Q: The target is an XRE family transcriptional regulator from Alphaproteobacteria.

Target sequence: MGLAVIFGRNVRKRRVSKGITLEALAHDVGLSYSYVGELERGRRNPTLKVIEQIARALEVDALALLQAEVSQSQ

Starting nanobody, numbered sequentially: QLQLVESGGGLVQAGGSMRLSCAASGFSSNTPMGWHRQAPGKQRELVAKIFGGSPRYDDSVKGRFTISRDNTKNTVYLQMNSLKVEDTAVYYCAAYVDTDIMQKPYWGQGTQVTVSS

In silico complex, binder last:
């Protein structure tokens, strides 16, 4: 599984768990709605700066968003 | 036609209040909007922004300024209370427009706010 897919899945999981809409996250970090949507689906290759901005907005360590979670929800 | 028209600026004494308005045309009610300010010799800085009824504020204005939006008039307001001399600046309305990757500001013309002691 590619790193972009891992990151996108972790971003979506964390965002949903915090009750944040896709539009609200996008606005908070200054990114377009469609870009963040594609990013969550693993269809974009974000820069390190984008990863850090999203991690900050989601109040989580950026490295945690890059880890595969083997035992999560299947 | 995309247009942001600011109004409400002027001269006010410290401790006073002032309300700025920004009438937006050509932007949807989903477009995030905000206010920035630029004091002489300083960089333009975020003051407040609003999306979906959810406001966010710079720490320097929390508790004193309130941003609000009237979607029926497509107008964003900035209520400024307990004004300080340090709030003196040109205030710019912004609409944050999506590009491929980024949201970028589309700026109004600016309105001067001067706070005298």
């Amino acid at each position: 599984m590619g790193l972009a897919v891992i990151f996108g899945r972790n971003v979506r999981k964390r965002r949903v768990s915090k009750g944040i809409t896709l539009e609200a996250l996008a606005h908070d970090v200054g990114l377009s709605y469609s870009y963040v949507g594609e990013l969550e689906r693993g269809r974009r290759n974000p820069t390190l700066k984008v990863i850090e901005q999203i991690a900050r907005a989601l109040e989580v360590d950026a490295l945690a968003l890059l880890q595969a979670e083997v035992s999560q929800s299947q | 036609q995309l247009q942001l028209v600011e109004s409400g600026g002027g001269l006010v004494q410290a401790g006073g209040s002032m309300r700025l308005s920004c009438a937006a045309s050509g932007f949807s009610s989903n477009t995030p909007m905000g206010w920035h300010r630029q004091a002489p010799g300083k960089q333009r800085e975020l003051v407040a922004k609003i999306f979906g009824g959810s406001p966010r504020y710079d720490d320097s204005v929390k508790g004193r300024f309130t941003i609000s939006r009237d979607n029926t008039k497509n107008t964003v307001y900035l209520q400024m209370n307990s004004l300080k001399v340090e709030d003196t600046a040109v205030y710019y309305c912004a609409a944050y427009v999506d590009t491929d990757i980024m949201q970028k500001p589309y700026w109004g013309q600016g309105t001067q706010v001067t706070v005298s002691s």

A: All structures and binding effects described here are a model's predictions, not laboratory measurements.

Q: What does T99->G in the binder's CDR3 do?

A: Predicted affinity is essentially unchanged, so the parent sequence stays. Threonine and glycine both only graze target S32, although binder K49 gains a hydrogen bond to the backbone of target H27.

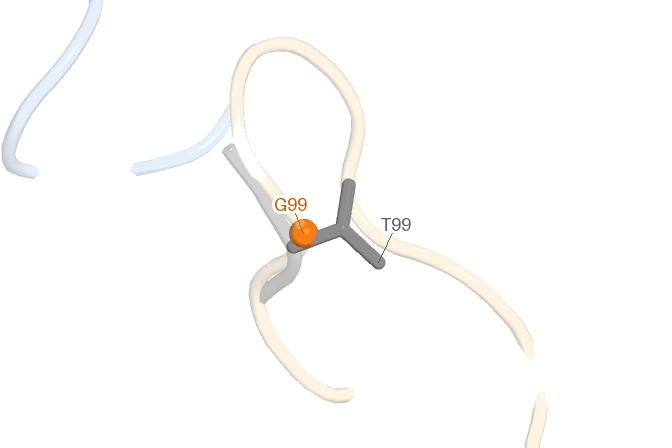
T99->G is shown with old side chain gray and new orange, while target residues, blue in close-ups, are too distant to appear. In every panel, a dashed line is a polar contact in that particular model; the text counts only contacts that most of the models share.

Q: What about R56->K in CDR2 with Q103->T in CDR3?

A: The pair ranks far worse. In the parent, R56 forms a salt bridge with target D28, and Q103 hydrogen-bonds to target H27 and G30. The model cannot place the variant reliably, and neither mutation can be blamed alone.

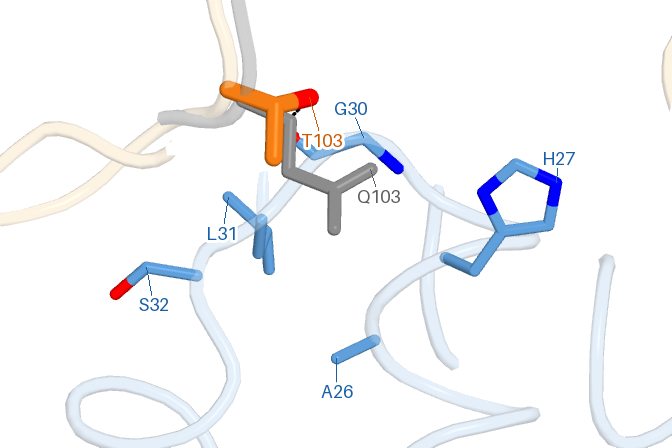
Q103->T is shown beside target A26, H27, G30, L31 and S32.

Q: And F51->Y in CDR2 with D98->T in CDR3?

A: Binding is far less likely, by the model, which finds no dependable pose. F51 normally rests against target E23, A24 and H27, while D98 touches target S32 and hydrogen-bonds to the Y33 backbone. Either patch might be disturbed.

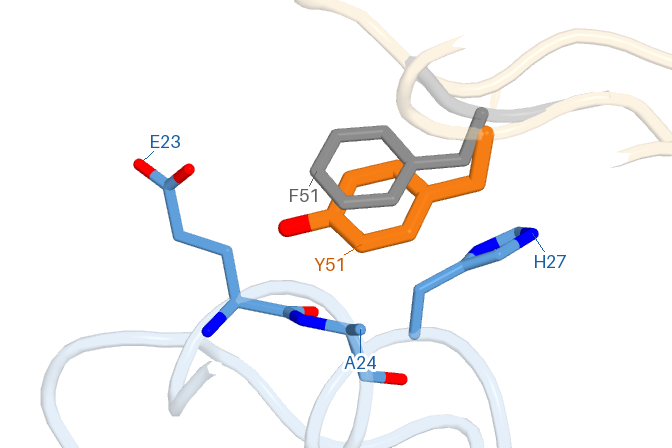
F51->Y is overlaid on the parent's pose near target E23, A24 and H27.

Q: How does M102->Y in CDR3 fare?

A: It ranks about the same and is not kept. Methionine only brushes the target's G30 to S32 loop, whereas tyrosine settles against target L31, apparently too small a gain alone.

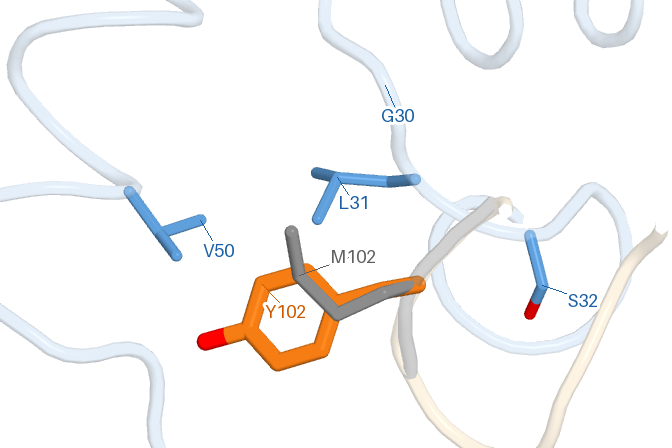
M102->Y appears with target G30, L31, S32 and V50.

Q: What if M102->Y comes with S54->T and P55->I in CDR2?

A: Predicted affinity increases, and all three enter the parent sequence. Y102 again meets target L31. Binder K49 gains a hydrogen bond to target H27 and Q103 leans against that histidine, while F51 loses target E23. Positions 54 and 55 make no lasting contact before or after, so their contribution may be indirect, perhaps through loop shape.

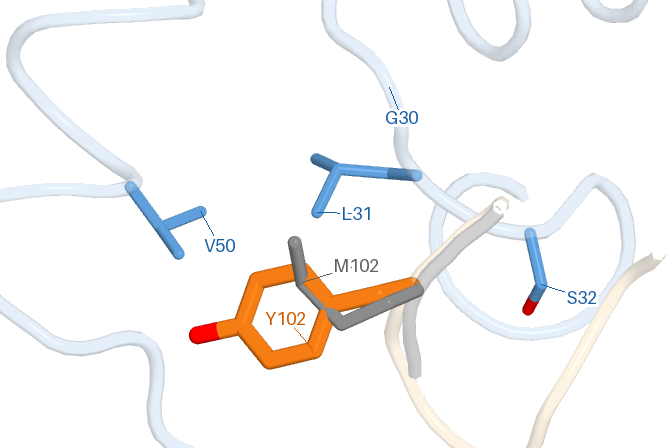
M102->Y is drawn near target G30, L31, S32 and V50.

Q: What happens with F51->L and T54->W?

A: This pair ranks better and is carried forward. Where threonine had no stable contact, tryptophan lies across A24, H27 and D28 on the target helix. L51 keeps target H27 and trades A24 for E23. The broad indole ring plausibly supplies the gain, though this round does not separate the mutations.

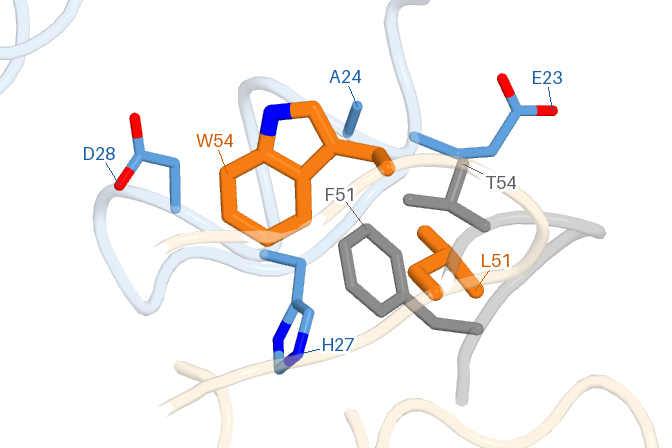
F51->L and T54->W are shown with target E23, A24, H27 and D28.

Q: How about L51->F, W54->I and Q103->M?

A: Predicted affinity decreases sharply. F51 reaches only target H27, I54 reaches only target A24, and M103 loses glutamine's hydrogen bonds to target H27 and G30. Contact thins on both the helix and the adjoining loop.

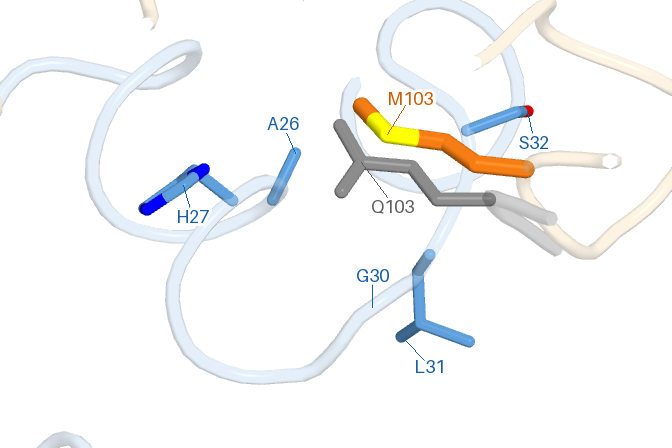
Q103->M appears beside target A26, H27, G30, L31 and S32.

Q: What do Y96->R and Y102->R do in CDR3?

A: They are expected to hurt greatly. The tyrosines lie against target H27 and L31, respectively, and no reliable pose emerges with the arginines. Flexible, charged side chains may be poor substitutes for one or both rings.

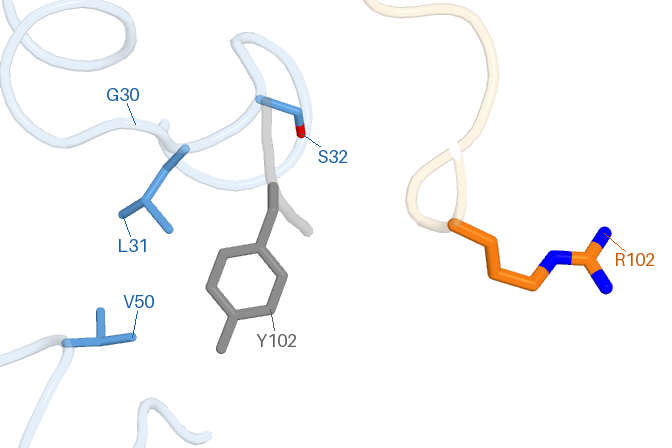
Y102->R is overlaid on the parent's pose near target G30, L31, S32 and V50.

Q: And W54->Y alone?

A: It ranks worse. Tyrosine keeps target A24 and D28 and adds a hydrogen bond to D28, but loses H27. Covering that histidine seems to be worth more than the extra polar contact.

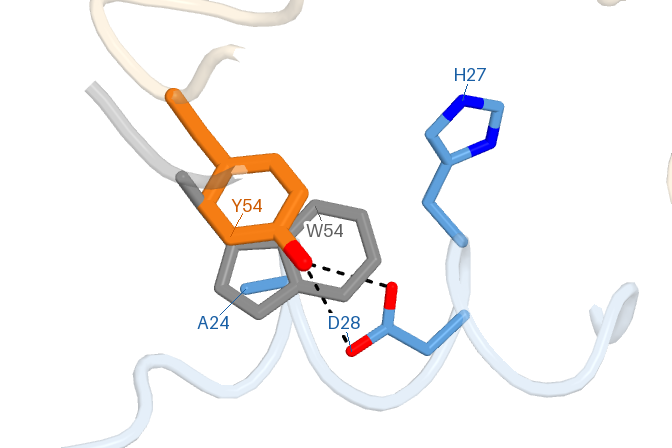
W54->Y is shown with target A24, H27 and D28.

Q: What comes of I55->T with D100->P?

A: Predicted affinity is higher, and both join the parent sequence. Proline gives up aspartate's salt bridge with target R44 but keeps the backbone hydrogen bond to target S32. Position 55 still has no lasting contact, while the backbones of binder M33 and I50 gain hydrogen bonds to target H27. Proline may steady CDR3, but either mutation could be responsible.

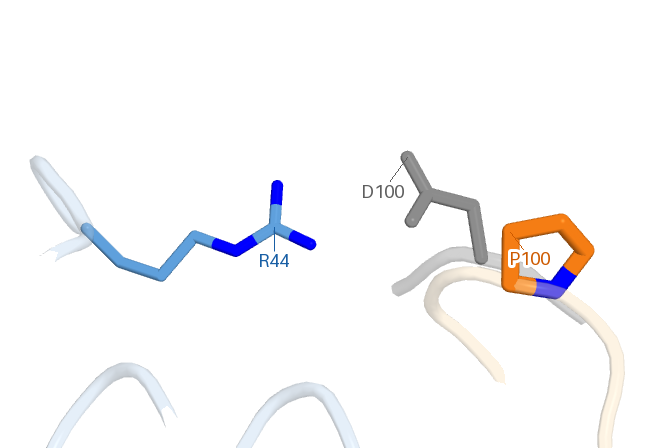
D100->P is drawn with target R44.

Q: What does T99->G do on this parent?

A: It is expected to help, and is kept. Both residues merely skim target S32, so contacts do not explain the gain. Since the same mutation is neutral on the starting design, glycine's backbone freedom may suit the new neighboring proline.

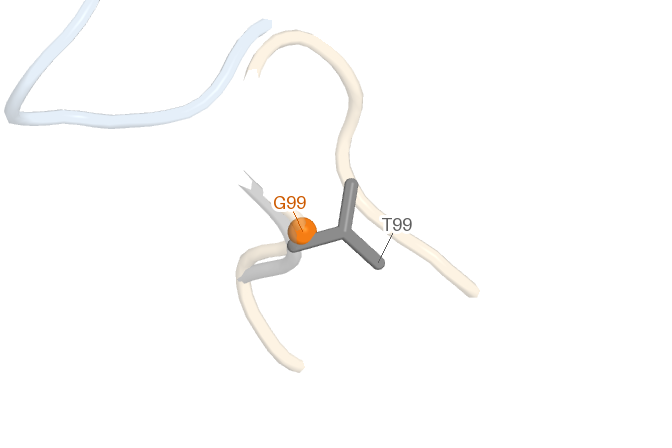
T99->G is shown with no target residue near enough to draw.

Q: How do R56->Y, D98->S and Q103->Y fare together?

A: They rank far worse, with no trustworthy pose. They replace the side chains that bond with target D28, Y33 and H27, respectively, so lost polar pairing is a plausible cause.

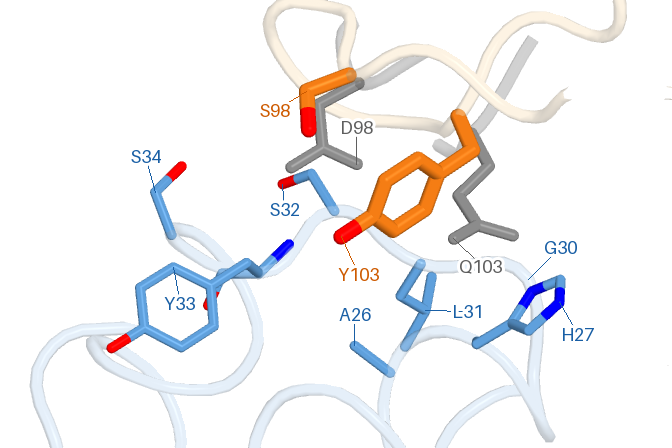
Q103->Y and D98->S are overlaid on the parent's pose near target H27, G30, S32 and Y33.

Q: And I50->T with Y96->I?

A: Predicted affinity is much lower. I96 still touches target H27, and Q103 gains contacts with target L31, but binder positions 33 and 50 lose their backbone hydrogen bonds to H27. The pocket around the histidine probably fits less well.

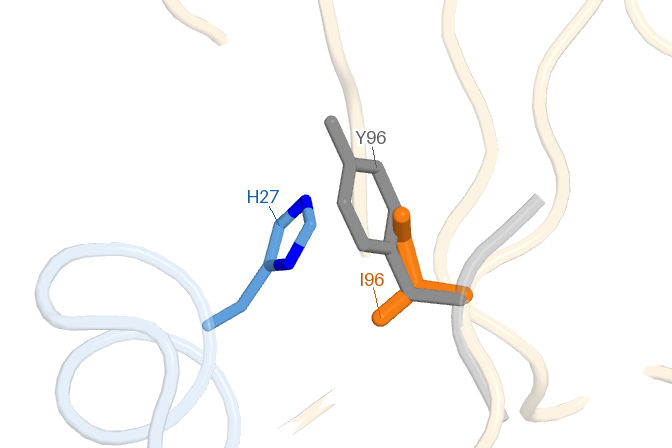
Y96->I appears beside target H27.

Q: What about W54->N, P100->E and Y102->M?

A: This variant is far less likely to bind, by the model. E100 preserves the backbone bond to target S32, but N54 and M102 hardly reach the helix and loop that the aromatic rings covered. Binder M33 and I50 also lose their bonds to target H27, and K49 its bond to the target D28 backbone.

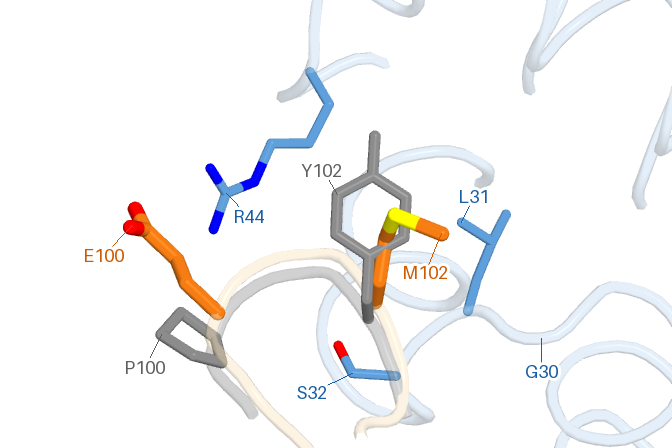
P100->E and Y102->M are shown with target G30, L31, S32 and R44.

Q: What does Y96->S do alone?

A: Predicted affinity decreases. Serine scarcely reaches target H27, and binder I50 loses its bond to that residue. New contacts from L51 to target A24 and Q103 to target L31 do not compensate, suggesting that the tyrosine forms a useful pocket wall.

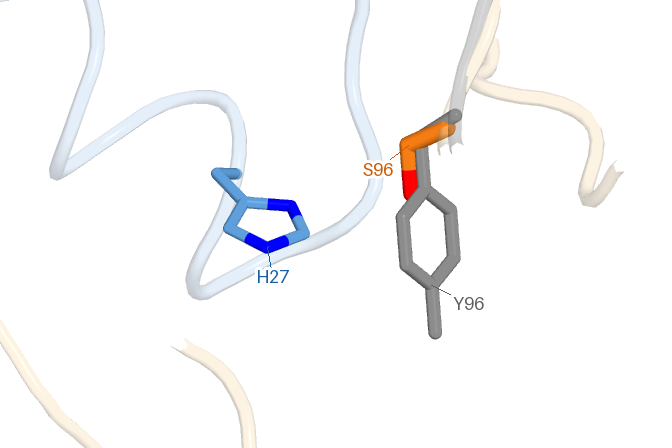
Y96->S is drawn next to target H27.

Q: And Q103->L?

A: It ranks far worse. Leucine keeps the backbone bond to target G30 and touches more of the target, adding L31, S32 and Y33, while G99 gains a bond to target S32. But leucine cannot hydrogen-bond to target H27 as glutamine's amide does, and the extra contacts apparently cannot replace that bond.

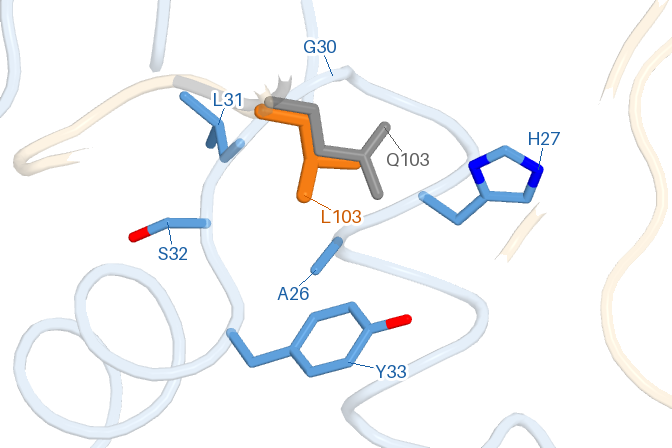
Q103->L appears with target H27, G30, L31, S32 and Y33.

Q: How about W54->I, P100->E and Q103->M?

A: Together they are expected to hurt badly. E100 forms a salt bridge with target R44 in place of the bond to S32, but I54 leaves the helix and M103 lacks the hydrogen bond to target H27. Binder M33, I50 and Y96 lose that histidine too.

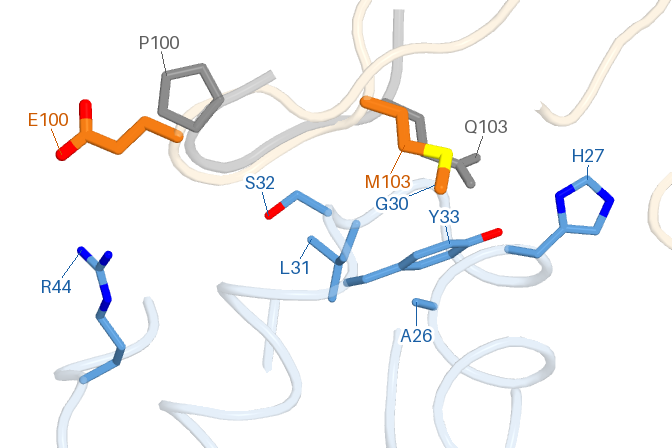
Q103->M and P100->E are shown near target H27, G30, S32, Y33 and R44.

Q: What happens with K49->N in CDR2?

A: Predicted affinity decreases steeply. Lysine hydrogen-bonds to the backbone of target H27 and D28, whereas the shorter asparagine bonds only to H27. Binder M33, I50 and L51 also lose contact with the histidine, so lysine's reach may help seat the helix.

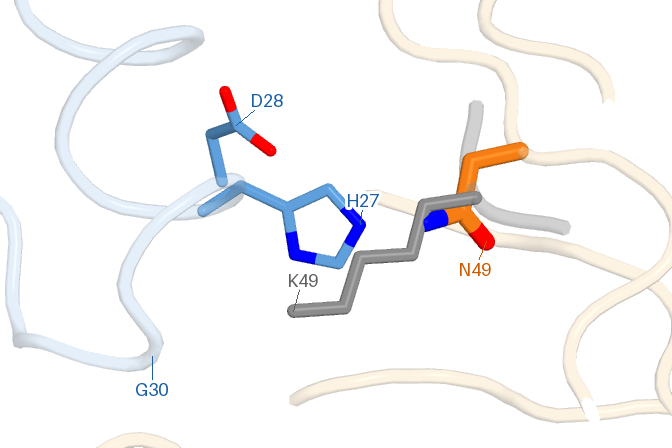
K49->N is drawn with target H27, D28 and G30.

Q: And Q103->V?

A: It ranks far worse. Valine retains the backbone bond and contact with target G30 but loses target H27, as do binder M33 and I50. As with leucine, the missing amide is the likely cause.

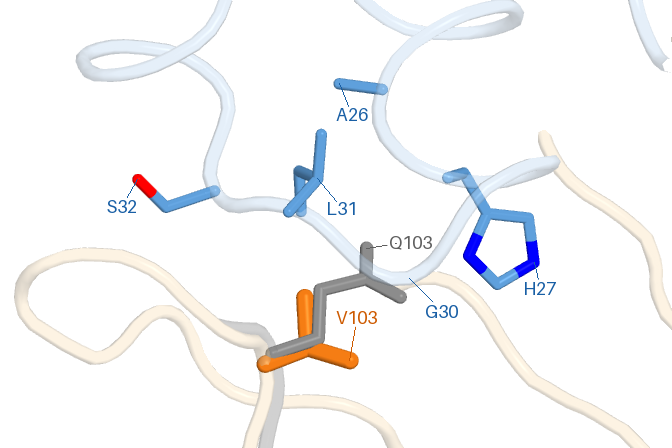
Q103->V appears beside target A26, H27, G30, L31 and S32.

Q: Which design ranks best overall?

A: The parent sequence carrying F51->L, S54->W, P55->T, T99->G, D100->P and M102->Y does. It ranks far better than the start, and its interface is predicted with confidence.

Its sequence is: QLQLVESGGGLVQAGGSMRLSCAASGFSSNTPMGWHRQAPGKQRELVAKILGGWTRYDDSVKGRFTISRDNTKNTVYLQMNSLKVEDTAVYYCAAYVDGPIYQKPYWGQGTQVTVSS

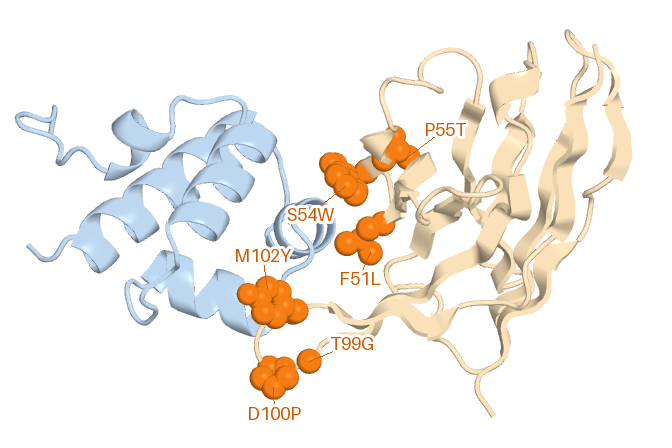
The final complex has the target in pale blue and the binder in pale orange, with side chains changed from the start as orange spheres.

Q: What does this target want from a binder?

A: The predictions favor enclosing target H27. Binder P32, L51, W54 and Y96 surround it, with large rings preferred at 54 and 96, while Q103 and the backbones of M33 and I50 supply hydrogen bonds. Long, positive side chains suit the same helix, with K49 reaching its backbone and R56 pairing with target D28.

Along the adjoining stretch, they favor backbone hydrogen bonds from Q103 to target G30 and from P100 and I101 to target S32. D98 bonds to the target Y33 backbone, I101 rests on target Y35, and Y102 covers target L31. Glycine is preferred at 99 in the design containing P100.

They disfavor hydrophobic replacements for Q103, asparagine at 49, and smaller side chains at 54 or 96. A salt bridge to target R44 appears dispensable, and added contacts elsewhere are not expected to repay a looser hold on target H27.